# Fitting a helical minibinder to a PilZ domain-containing protein

A leucine lies on a strand of our target, offering a greasy foothold in a site that also holds lysines, threonines and an aspartate. The target is a PilZ domain-containing protein from Gammaproteobacteria, and its designed partner is a 72-residue minibinder. Nothing here has been measured: every structure and every outcome is a prediction.

Target sequence: MSITHAPYVRCFWTGSLYLTNGVVMPIHCTHISTKKIEIEAPEGLQGSKMVKLELKAIHEGNIATIKILCDPQVDIFNENNKHYIKLSFHTIADKDVDFIKAFADAHS

Starting binder sequence: NLSPFDINAIWIIEWIFEVMDEDPDNAETQKKALSALKYFIEDFLPHRRMRRYYRRRYRRYRRRYRRRFRNQ

The binder faces the target with its first two helices and the loop between them. Each round makes one mutation in the reference, meaning the best binder so far, and only improvements are carried forward.

## Round 1: isoleucine 16 to methionine

Binder Ile16, on the first helix, just grazes target Leu69. With methionine in its place, predicted affinity falls sharply relative to the reference. No reliable binding pose emerges, so the cause is uncertain, but a longer, more flexible side chain may fit poorly here.

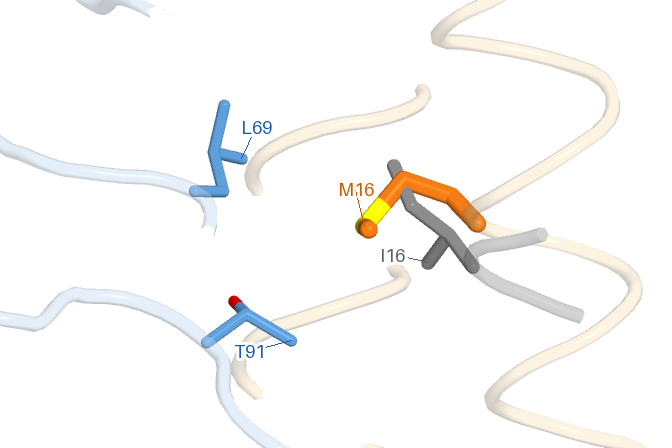
Isoleucine 16 (gray) to methionine (orange), with target Leu69 and Thr91 in blue. The close-ups each come from a single predicted structure, whose polar contacts are dashed; a bond that most other predictions lack is treated as absent in the text.

## Round 2: tryptophan 15 to glutamate

Next door, binder Trp15 lies across target Lys67, Ile68, Leu69 and Thr91. If it becomes glutamate, the binder is expected to bind far worse. The variant has no convincing placement on the target. Any attraction to Lys67 apparently cannot replace the broad surface of a ring.

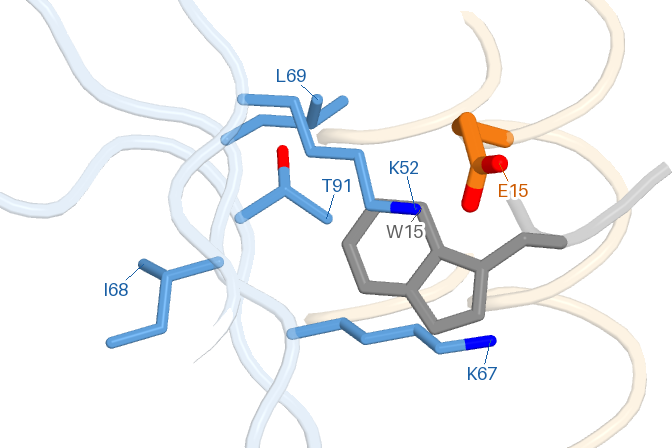
Tryptophan 15 to glutamate, with target Lys52, Lys67, Ile68, Leu69 and Thr91.

## Round 3: tryptophan 15 to glutamine

The same tryptophan, covering the same target strands, now gives way to neutral glutamine. The predicted effect on binding is strongly unfavorable, again without a trustworthy pose. Since this substitute carries no charge, the missing ring is the likelier problem in both rounds.

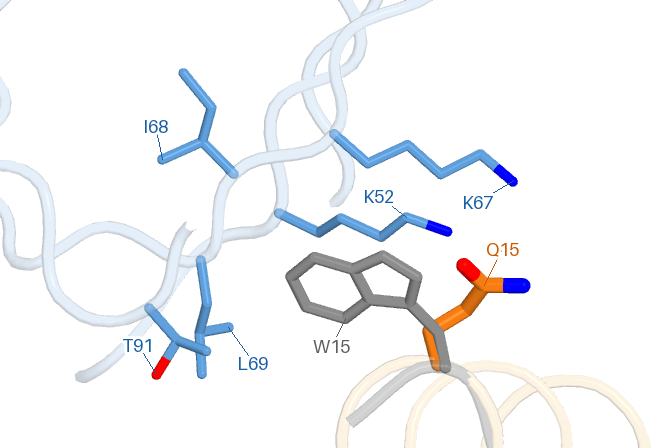
Tryptophan 15 to glutamine, overlaid on the reference pose, with target Lys52, Lys67, Ile68, Leu69 and Thr91.

## Round 4: tyrosine 53 to arginine

Binder Tyr53 sits on the third helix and makes no lasting contact with the target. In the prediction, the arginine mutant looks like an improvement, and it becomes the reference. Arg53 makes no lasting contact either, so the interface does not explain the gain.

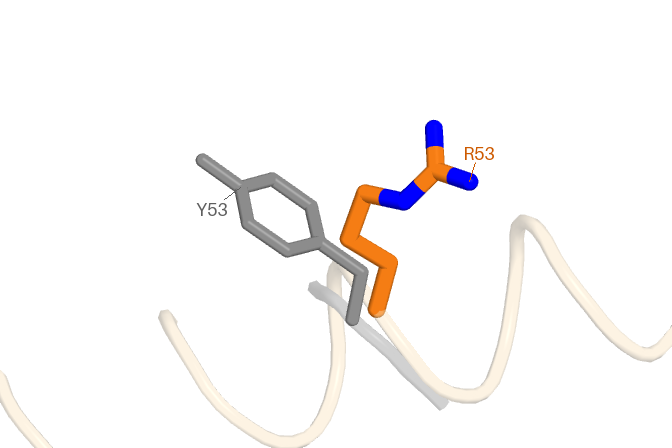
Tyrosine 53 to arginine, with no target residue close enough to draw.

## Round 5: isoleucine 16 to leucine

Binder Ile16, with its glancing touch on target Leu69, is swapped for its isomer. Computed affinity turns out higher, and Leu16 joins the reference. It rests against target Thr91, suggesting that moving the branch one carbon outward fits the same hydrophobic bulk more snugly.

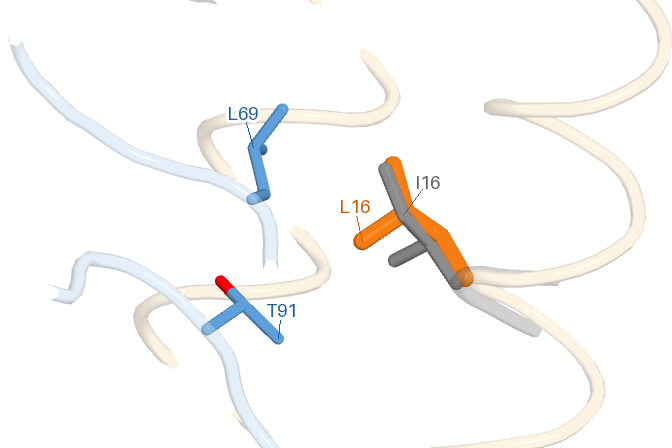
Isoleucine 16 to leucine, with target Leu69 and Thr91.

## Round 6: glutamate 22 to isoleucine

At the end of the first helix, binder Glu22 brushes target Ala93 and Lys95. The isoleucine variant is predicted to bind worse. Ile22 does lean on Lys95, but it gives up a negative charge near that lysine, which may be worth more than the added packing.

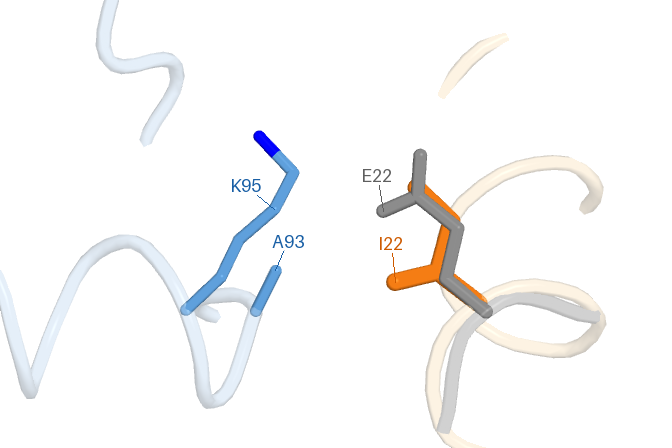
Glutamate 22 to isoleucine, with target Ala93 and Lys95.

## Round 7: leucine 16 to asparagine

Binder Leu16 sits against target Thr91. With asparagine there, modelled affinity drops far below that of the reference, and the binder's position becomes uncertain. Asparagine resembles leucine in outline, but its amide probably pays a price for leaving water without finding hydrogen-bond partners.

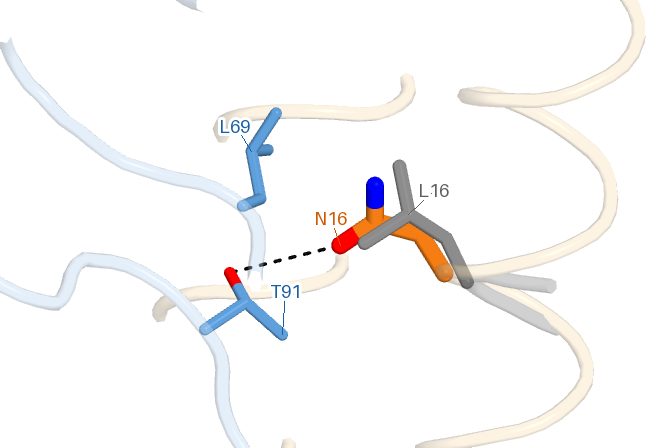
Leucine 16 to asparagine, with target Leu69 and Thr91.

## Round 8: phenylalanine 5 to asparagine

Early in the first helix, binder Phe5 touches the target loop at Thr20 and Asn21. If it becomes asparagine, the binder is expected to bind about equally well, so the reference stands. Asn5 keeps the Asn21 contact and hydrogen-bonds to the backbone of target Gly22, plausibly offsetting the lost ring.

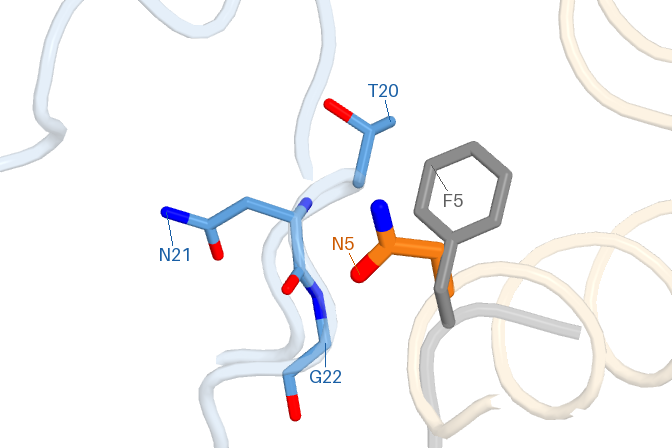
Phenylalanine 5 to asparagine, with target Thr20, Asn21 and Gly22.

## Round 9: isoleucine 12 to glutamate

Midway along the first helix, binder Ile12 presses against target Lys52. Glutamate here is computed to be highly unfavorable, leaving no dependable pose. A neighboring lysine does not guarantee a salt bridge: much of its side chain is hydrocarbon, which may be what the isoleucine uses.

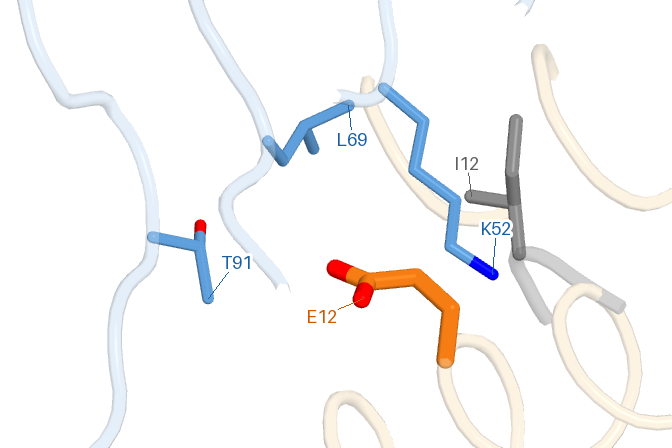
Isoleucine 12 to glutamate, with target Lys52, Leu69 and Thr91.

## Round 10: lysine 32 to leucine

Binder Lys32 reaches from the second helix to target His90. Honestly, the modelled leucine mutant looks like a step backward. Leu32 still meets His90, so the contacts alone do not explain the loss, though this spot may prefer a polar group.

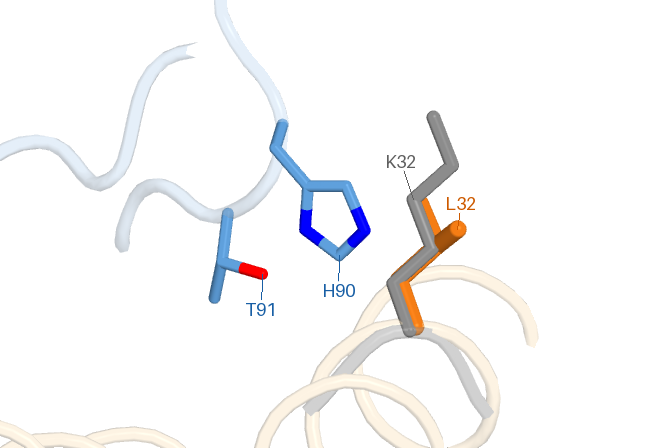
Lysine 32 to leucine, with target His90 and Thr91.

## Round 11: lysine 32 to histidine

The same lysine beside target His90 now becomes histidine. Predicted affinity turns out essentially unchanged, and Lys32 stays. His32 lies against His90 and hydrogen-bonds to its backbone, consistent with a position that suits side chains able to combine packing with polarity.

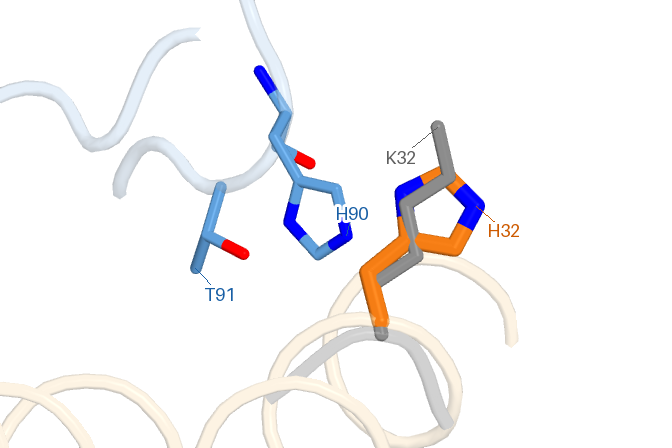
Lysine 32 to histidine, with target His90 and Thr91.

## Round 12: phenylalanine 5 to glutamine

Binder Phe5 still rests on target Thr20 and Asn21. The glutamine variant is predicted to bind better and becomes the reference. Gln5 touches only Asn21, so the contacts offer no obvious reason. Perhaps an amide suits this polar loop, with glutamine sitting more comfortably in a helix than asparagine does.

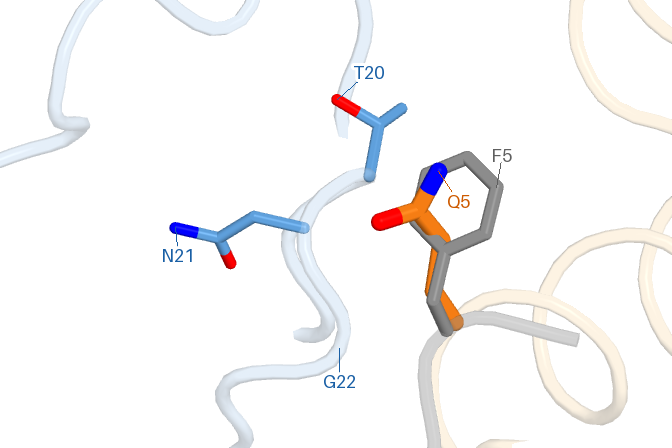
Phenylalanine 5 to glutamine, with target Thr20, Asn21 and Gly22.

## Round 13: tryptophan 11 to isoleucine

Binder Trp11, on the first helix, contacts target Lys52 and Lys67. With isoleucine there, computed affinity rises relative to the reference, and the mutation is kept.

Ile11 retains only the Lys52 contact. One turn away, however, binder Asn8 now nestles against target Gly22 and hydrogen-bonds to the backbones of Gly22 and Val23. Removing the bulky ring may let this end of the helix settle closer.

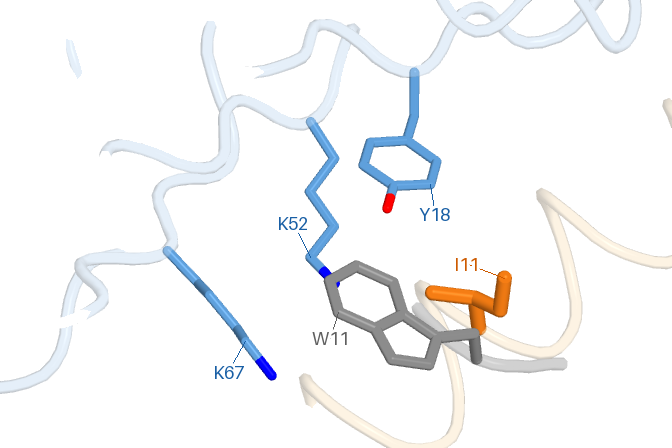
Tryptophan 11 to isoleucine, with target Tyr18, Lys52 and Lys67.

## Round 14: alanine 33 to glutamate

On the second helix, binder Ala33 only just reaches target Thr91. If it becomes glutamate, the binder is predicted to bind much worse.

Glu33 hydrogen-bonds to Thr91, binder Val19 gains contact with that threonine, and binder Lys32 bonds to the backbone of target His90. But binder Asp23 loses its packing against target Ala93 and its hydrogen bond to the backbone of target Asp94. The larger side chain may pry the binder's loop away, a cost that separating the two aspartates' like charges does not repay.

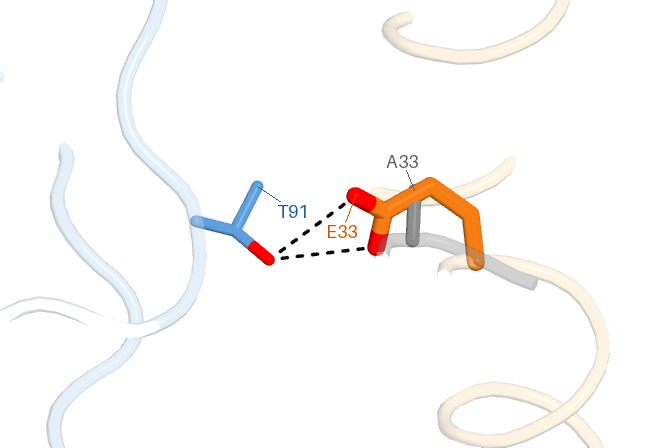
Alanine 33 to glutamate, with target Thr91.

## Round 15: asparagine 26 to serine

In that loop, binder Asn26 hydrogen-bonds to target Asp94. Serine has no appreciable effect on predicted binding and is not kept. Ser26 scarcely reaches Asp94, while binder Tyr39 picks up a contact with target Lys49. Either the hydrogen bond matters little or the new contact compensates.

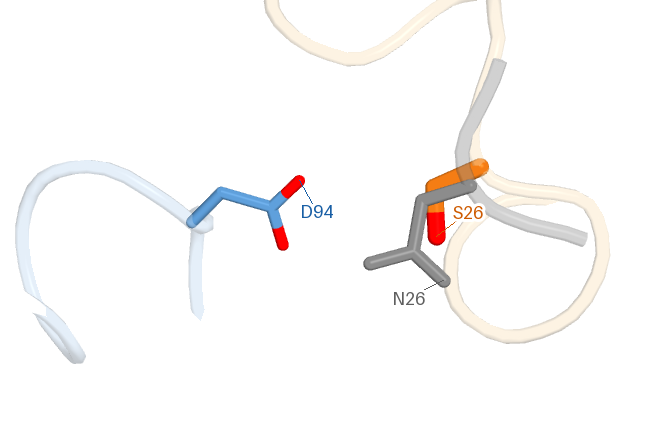
Asparagine 26 to serine, with target Asp94.

## Round 16: tryptophan 15 to tyrosine

In the current reference, binder Trp15 spans target Lys52, Lys67, Ile68, Leu69 and Thr91. The modelled tyrosine mutant looks like a wash, so tryptophan remains.

Tyr15 still covers Lys52, Lys67 and Ile68, and it hydrogen-bonds to the backbones of Lys67 and Thr91. Binder Val19 also gains contact with Thr91. A smaller aromatic ring can apparently make up for reduced coverage with polar bonds.

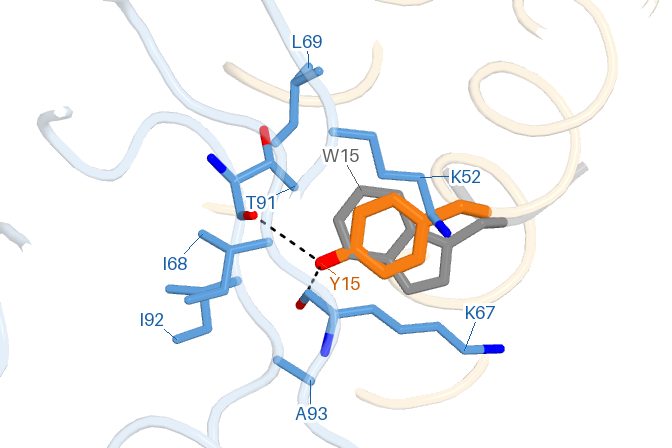
Tryptophan 15 to tyrosine, with target residues including Lys52, Lys67, Ile68, Leu69 and Thr91.

## Round 17: isoleucine 12 to glycine

Binder Ile12, lying against target Lys52, is replaced by glycine. Computed affinity turns out far lower, with no well-defined pose. Glycine removes the hydrophobic side chain and tends to loosen helices, and either effect could contribute.

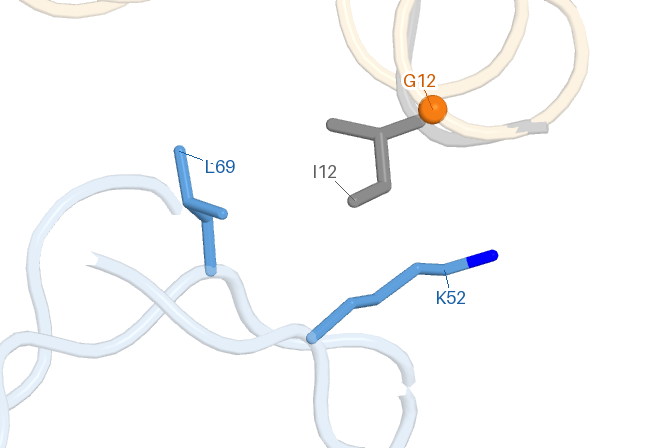
Isoleucine 12 to glycine, overlaid on the reference pose, with target Lys52 and Leu69.

## Round 18: leucine 16 to serine

Binder Leu16 now contacts both Leu69 and Thr91 on the target. The serine variant is expected to bind worse, and leucine stays. Ser16 holds no consistent contact, although binder Ile12 now reaches Leu69. That partial replacement may explain why serine costs less than asparagine did.

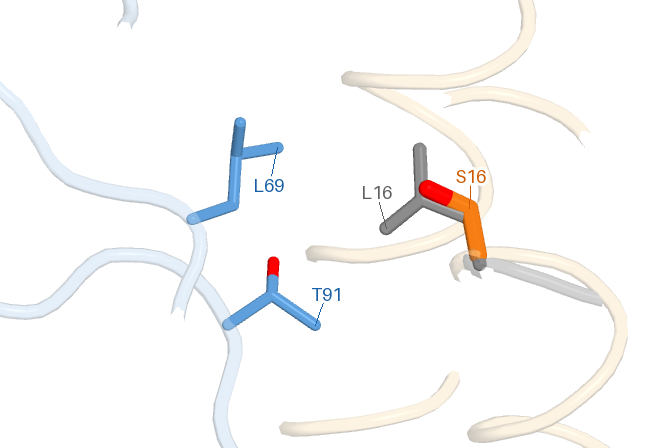
Leucine 16 to serine, with target Leu69 and Thr91.

## The final design

The best design is the reference from round 13. It combines phenylalanine 5 to glutamine, tryptophan 11 to isoleucine, isoleucine 16 to leucine and tyrosine 53 to arginine. It is predicted to bind far better than the start, with a confidently modelled interface.

Final binder sequence: NLSPQDINAIIIIEWLFEVMDEDPDNAETQKKALSALKYFIEDFLPHRRMRRRYRRRYRRYRRRYRRRFRNQ

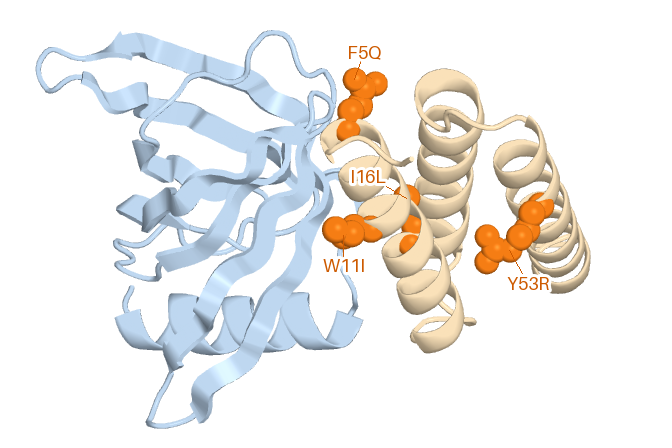
The final complex, with the target in pale blue, the binder in pale orange and the side chains that differ from the start as orange spheres.

## What this target wants from a binder

The predictions favor a hydrophobic helix face laid across target Lys52, Leu69 and Thr91. On the binder, that means isoleucine at 12, an aromatic ring at 15 (tryptophan or tyrosine) and leucine at 16. Binder Tyr39, Phe40 and Phe44 extend the packing toward target Met50 and Thr20, though no round tests them.

Around this core, the favored binder residues are glutamine at 5, isoleucine over tryptophan at 11, glutamate over isoleucine at 22, and lysine or histidine at 32. Arginine at 53 helps for reasons the contacts do not reveal, and position 26 accepts asparagine or serine. The hydrogen bonds from binder Asn8 and Asp23 to the target's backbone look worth preserving.

The predictions argue against glutamate or glycine at 12, glutamate or glutamine at 15, methionine or small polar residues at 16, leucine at 32, and glutamate in place of the small alanine at 33.